Researcher: The target is signal peptidase I from Streptosporangiaceae.

Target sequence: MIRQRLTLLALALMLAPTTGCGLAGMALGRSTFTVTSEAMEPTIKKDSRVSARRTDDGYVPSLGDIIIYRAPREWSSTTSDGTYVSRVIGVPGARVKCCDAQGRLEVDGKPLDEPYLAELPASHLSFEVYVPRDRLWIMSDNRDVALDSRAHRGDAGNGTIGVADVAGVVDDVANS

Starting minibinder: KKGKNGKPRLYGPDVAMALKALPKLIKEADEAKNDPKERKEILGLAERIYKSAIKQYKEDLAEEAEEA

Folding the sequences together gives this model.
Amino acid sequence: MIRQRLTLLALALMLAPTTGCGLAGMALGRSTFTVTSEAMEPTIKKDSRVSARRTDDGYVPSLGDIIIYRAPREWSSTTSDGTYVSRVIGVPGARVKCCDAQGRLEVDGKPLDEPYLAELPASHLSFEVYVPRDRLWIMSDNRDVALDSRAHRGDAGNGTIGVADVAGVVDDVANS
Amino acid sequence: KKGKNGKPRLYGPDVAMALKALPKLIKEADEAKNDPKERKEILGLAERIYKSAIKQYKEDLAEEAEEA
């Protein structure tokens, strides 16, 4: 039955136009995106589509959230409105340290279990940061090939982004 | 939000981000307070960022040509 969407066949095309699913999603506060980089592998493979709920002023970040965000203006040499994906590792008030003797991150003094990582150490760059109020520390799941908070520690936010910079939270991944 | 109608794309590391991050990482490496291990870690990150950004840029150009 589900295979009756046999997209090979004209039958599927007669009844199920490729609708503007994006329009319906926008009306319900959701958007879909194609992820164009390897930064979130293996969690999100390059060229996969994801769905995200749009966020508003009521968003309360949780450790582990995969977010859609606009990078601080200082993070890019262009004025383009680039939209990015990463994972929240430090919520407001958290202390994040890389790394313990086993190569794990510590959040508030406790080792973080990160089953989505391909390997340890969780970061080859050592650091210890305190996340201010209304800020986030973010790290991409592909720890060696991604630009994230670690690379921007010299900016005005010391590598953090604002909670207000979050545009959405990913809740569905269609890896291809 | 570039791309075709209703198909926004999420980007990872790109050259524009790398161009902002790399000088800061080099400065940070220079300030590593006589810590050769920390300096090596920072420079290693900088190298990987540069390579990843160039790779992504080339892939994006190829995808644009294919979609045109």

Modeller: All structures and binding effects here are computed predictions, not measurements.

Researcher: Is E to Y at binder position 41 likely to hurt the interaction?

Modeller: Yes, it is predicted to. In helix 2, E41 lies against target H124 and L125 and hydrogen-bonds to the side chain and backbone of S126. Tyrosine may be unable to replace those bonds, though the variant has no reliable pose. The start remains the baseline.

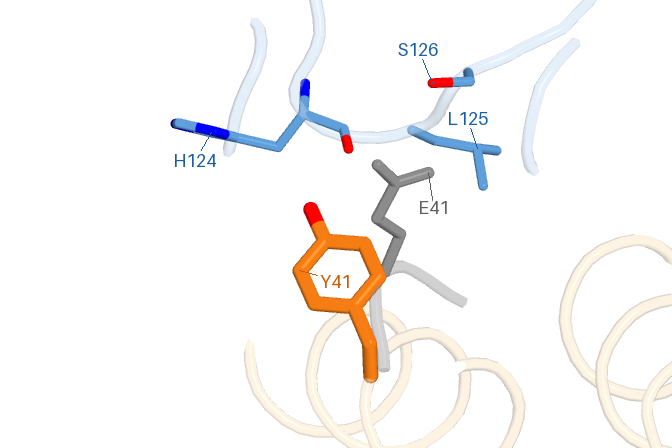
E to Y at position 41, with the old side chain gray, the new one orange and target H124, L125 and S126 blue. Each close-up shows one of several predicted models, with close polar atoms joined by dashes; the text follows the consensus of the predictions, so the two can differ.

Researcher: What happens with M to L at position 17 plus E to S at position 41?

Modeller: Predicted binding weakens, so neither is kept. M17, in helix 1, sits among target W75, Y84 and L147. Leucine may fit less well there, and serine may fall short of target S126, but the placement is uncertain and their effects are inseparable.

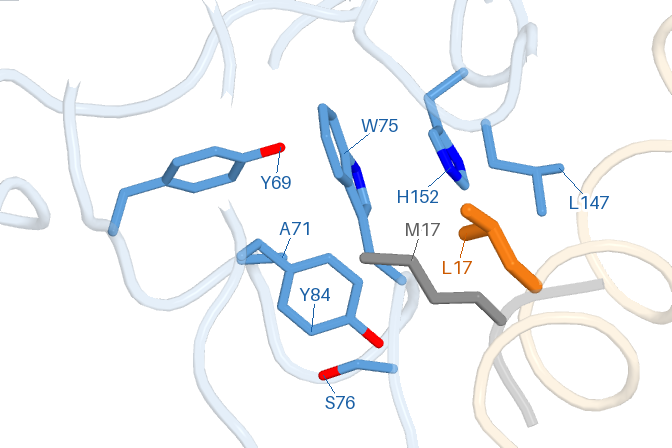
M to L at position 17, with target W75, Y84 and L147.

Researcher: Up, down or flat: how does M to Y at position 17 affect binding?

Modeller: Down, in the prediction, with no dependable bound arrangement. A rigid ring probably suits that hydrophobic patch less than flexible methionine, which stays.

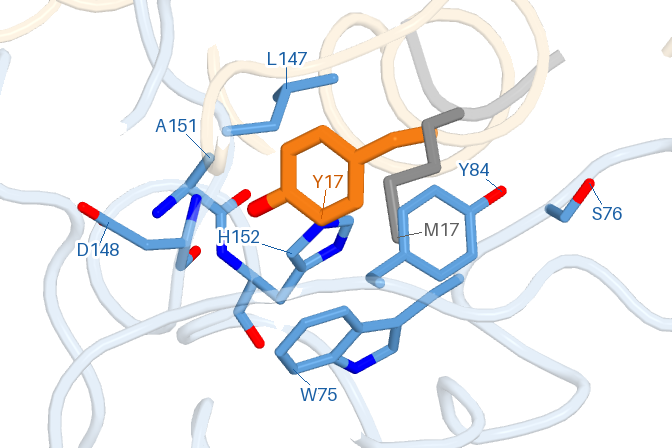
M to Y at position 17, with target W75, Y84 and L147.

Researcher: Characterise the effect of P to N at position 8.

Modeller: Neutral: modelled binding is about the same, so proline stays. Both loop residues rest on target F33 and pair backbones with T34. Asparagine adds a hydrogen bond to the target's T32 backbone, without evident benefit.

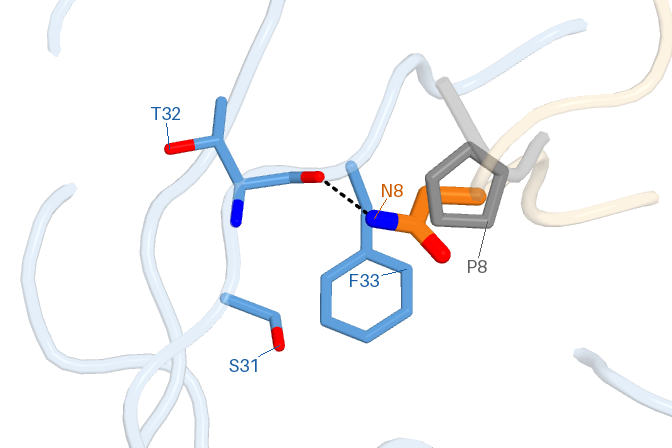
P to N at position 8, with target T32 and F33.

Researcher: Would L to E at position 25 with Q to H at position 56 hurt?

Modeller: Yes, weaker binding is expected, and both are dropped. Binder L25 touches target A151, while Q56 in helix 2 hydrogen-bonds to the target's T36 backbone. Charging a nonpolar contact or disturbing that bond could be responsible; no trustworthy pose settles it.

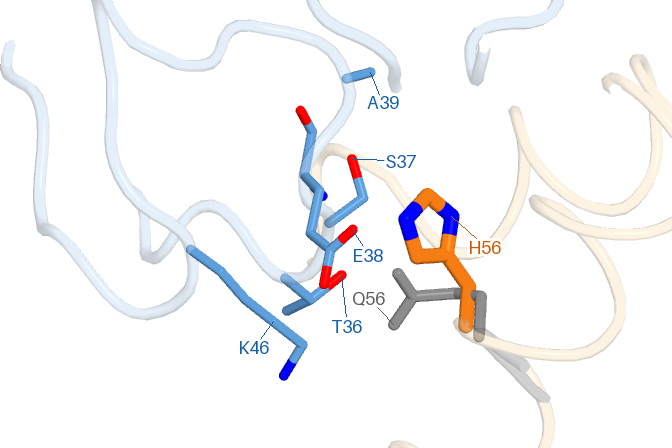
Q to H at position 56, with target T36, S37 and E38.

Researcher: What happens if we go with R to A at position 9?

Modeller: Predicted binding improves greatly, making this the baseline. The loop's arginine leans on target T36, whereas alanine only grazes F33, T34, T36 and T83. Elsewhere, binder K20 gains contact with target E74 and binder R48 hydrogen-bonds to target H124, although binder L25 leaves target A151. Shedding a long, charged side chain may let the binder settle better.

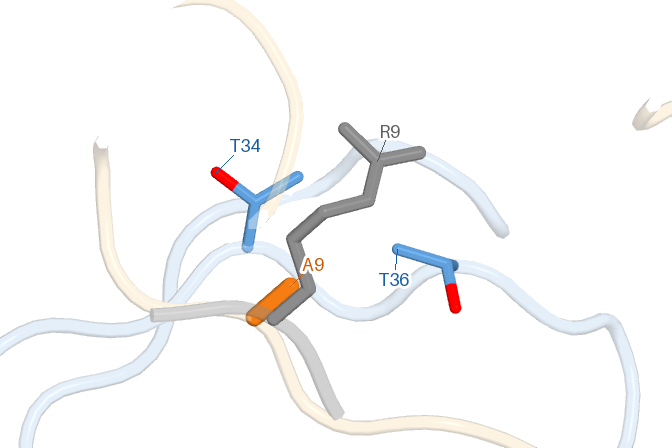
R to A at position 9, with target T34 and T36.

Researcher: Up, down or flat for K to L at position 2?

Modeller: Down, as computed, so lysine stays. Neither loop residue touches the target consistently, and the contacts don't explain the decline.

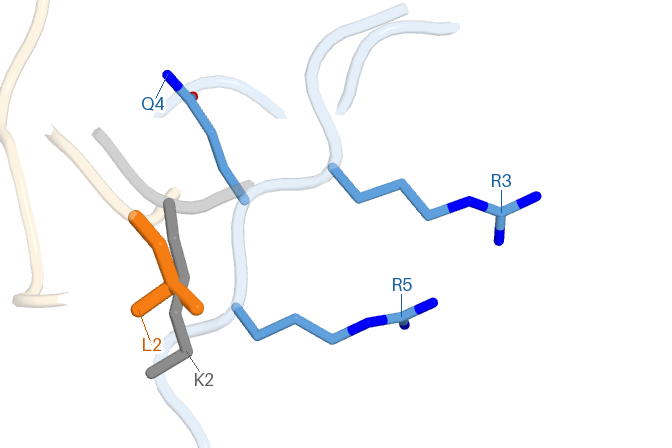
K to L at position 2, with target R3, Q4 and R5.

Researcher: Characterise Y to A at position 11 together with M to L at position 17.

Modeller: Strongly unfavourable in the prediction; neither is kept. Binder Y11 pairs backbones with target T83, and both original side chains press against target Y84. Changing both may undermine that shared patch, but the pose is unresolved and neither mutation is isolated.

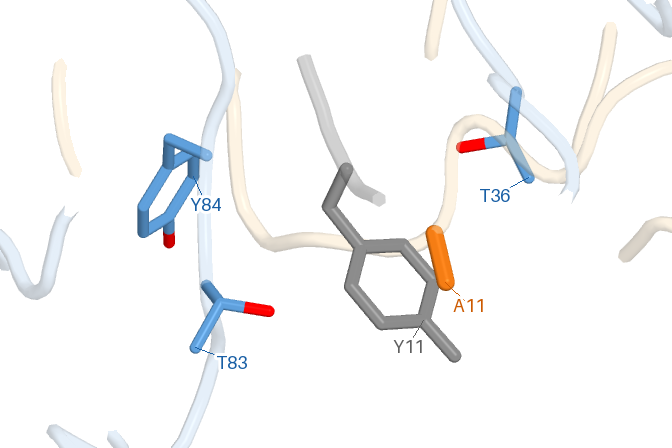
Y to A at position 11, with target T36, T83 and Y84.

Researcher: Is G to I at position 12 plus Q to Y at position 56 likely to hurt?

Modeller: Yes, predicted binding falls sharply, so the baseline holds. Binder G12 skims target T36, S37 and Y84; isoleucine brushes only Y84. Tyrosine loses glutamine's contacts with target T36 and S37, and binder P8 releases target F33 and T34. Bulk at position 12 may displace the loop, though either mutation could contribute.

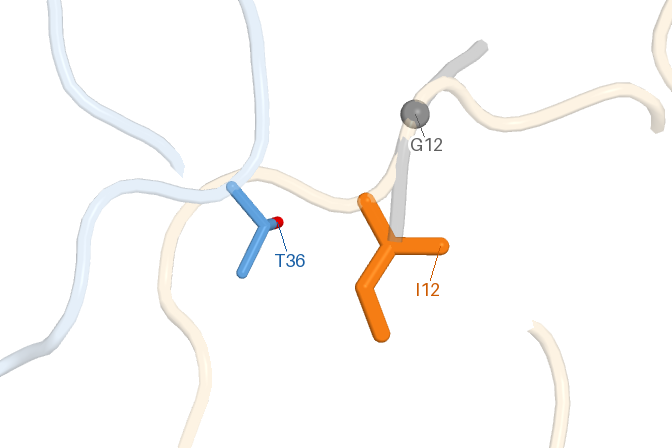
G to I at position 12, with target T36.

Researcher: What happens with A to I at position 21?

Modeller: Modelled binding gets much weaker, so alanine stays. From helix 1, it lightly touches target L147, A151 and H152. The variant cannot be placed reliably, which may mean there is no room for a branched side chain.

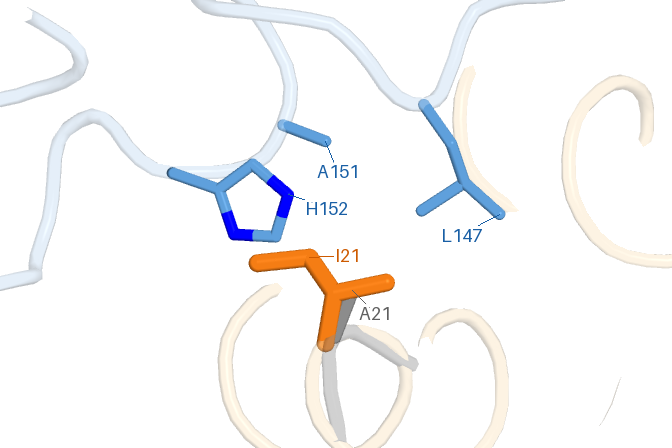
A to I at position 21, with target L147, A151 and H152.

Researcher: Up, down or flat for P to F at position 13?

Modeller: Up, by prediction, and this becomes the baseline. Phenylalanine keeps proline's contacts with target V145 and L147 and adds a backbone hydrogen bond to S37, plausibly through the amide hydrogen that proline lacks. In the same binder loop, G12 and D14 gain hydrogen bonds to target S37 and Y84, respectively.

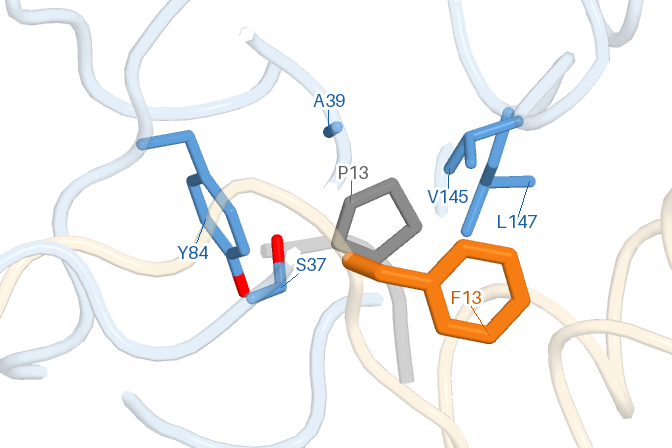
P to F at position 13, with target S37, V145 and L147.

Researcher: Characterise L to H at position 45.

Modeller: Unfavourable: computed binding suffers, and leucine stays. In helix 2, it nestles against target A146 and R150, whereas histidine meets L125 instead. Binder I49 also loses target A146, suggesting that a polar ring disrupts the local packing.

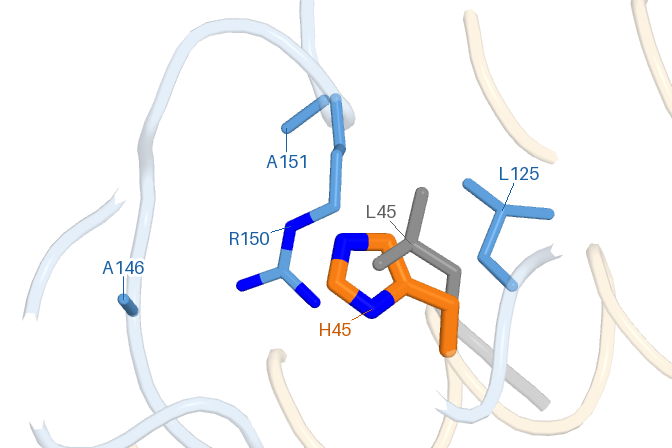
L to H at position 45, with target L125, A146 and R150.

Researcher: Would P to E at position 8 hurt?

Modeller: No, the predicted interaction stays about the same, and the baseline is unchanged. Glutamate loses contact with target F33 but retains the backbone bond to T34. All three residues tried here share that bond, so it probably matters more than the side chain.

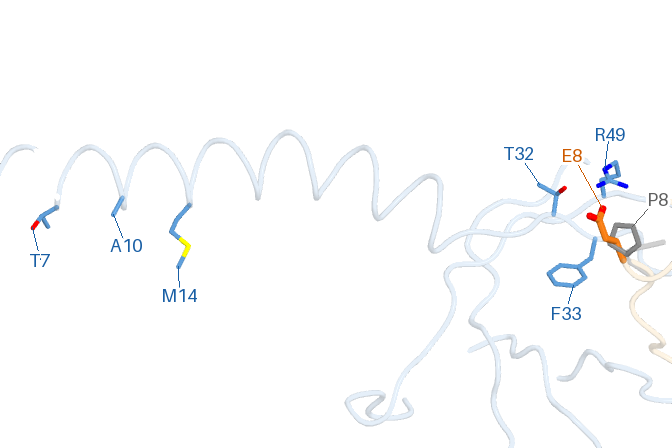
P to E at position 8, with target T32, F33 and R49.

Researcher: What happens with S to D at position 52?

Modeller: Little, according to the prediction, so serine stays. Either helix 2 residue only skirts target D144 and V145, perhaps too loosely for charge to matter. Binder L45 gains contacts while binder F13 loses some.

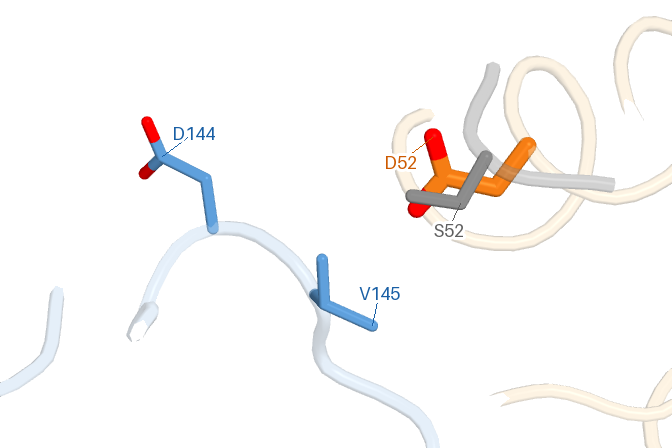
S to D at position 52, with target D144 and V145.

Researcher: Up, down or flat for N to D at position 5 with Y to S at position 11?

Modeller: Up, as modelled, and both join the baseline. Position 5 makes no lasting contact before or after. Serine gives up tyrosine's packing against target G82 and Y84 and its backbone bond to T83, but keeps the one to V85 and hydrogen-bonds to S37. That new polar contact may help, though neither mutation can be credited alone.

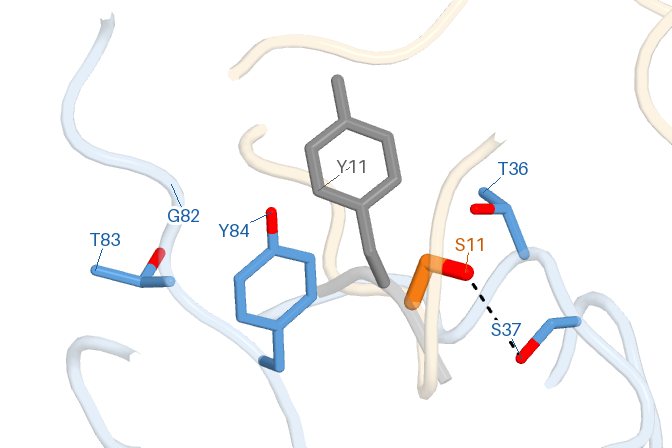
Y to S at position 11, with target S37, G82, T83 and Y84.

Researcher: Characterise K to D at position 20.

Modeller: Unfavourable for predicted binding, so lysine stays. From helix 1, it stretches along target E74, W75, S76 and S77. Aspartate hydrogen-bonds to S76 and S77 but loses E74 and W75, and binder S11 loses its bond to target S37. Reach and positive charge near that acidic glutamate probably outweigh the new bonds.

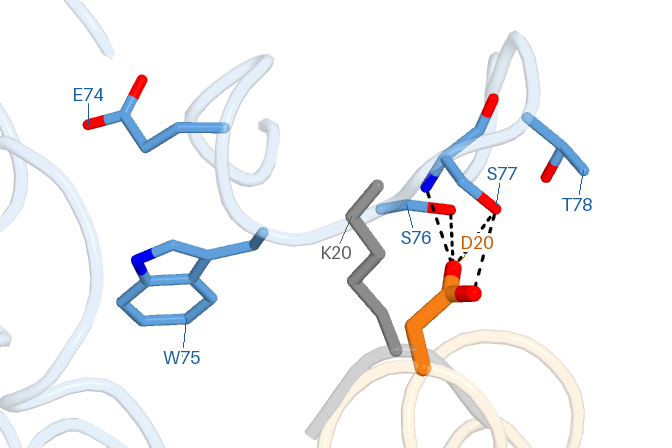
K to D at position 20, with target E74, W75, S76 and S77.

Researcher: Which design is best overall, and what does this target want?

Modeller: The best carries N to D at position 5, R to A at position 9, Y to S at position 11 and P to F at position 13. It is predicted to bind far better than the start, with a confidently modelled interface.

Its sequence: KKGKDGKPALSGFDVAMALKALPKLIKEADEAKNDPKERKEILGLAERIYKSAIKQYKEDLAEEAEEA

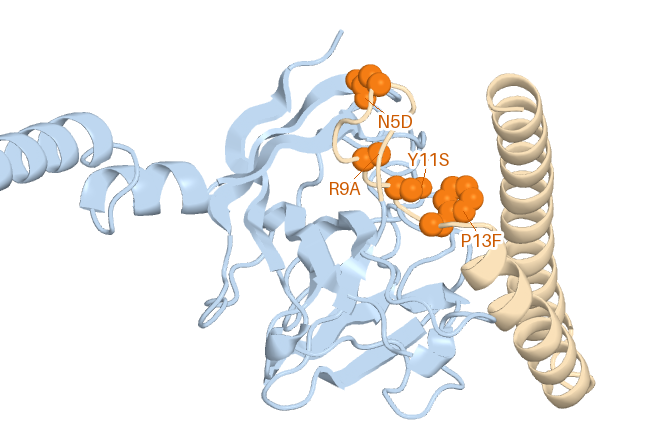
The final complex, with the target pale blue, the binder pale orange and side chains that differ from the start as orange spheres.

Modeller: The predictions favor a binder loop that pairs backbones with target T34, T36 and V85, while its L10 rests against target F33 and I68. They favor small residues at 9 and 12, serine at 11 (tested only with aspartate at 5) and phenylalanine at 13.

In helix 1, they favor flexible M17 against target W75, Y84 and L147, a long lysine at 20 and a small alanine at 21. In helix 2, they favor glutamate at 41 bonding to target S126 and nonpolar leucine at 45. Binder K24, E28, R48, K55 and E59 form salt bridges with target D155, R153, D144, E38 and K46, respectively, though no variant tests them.

Binder positions 8 and 52 tolerate the changes tried. Avoid arginine at 9, tyrosine at 17 or 41, aspartate at 20, histidine at 45, leucine at 2, and bulk at 21 and probably 12.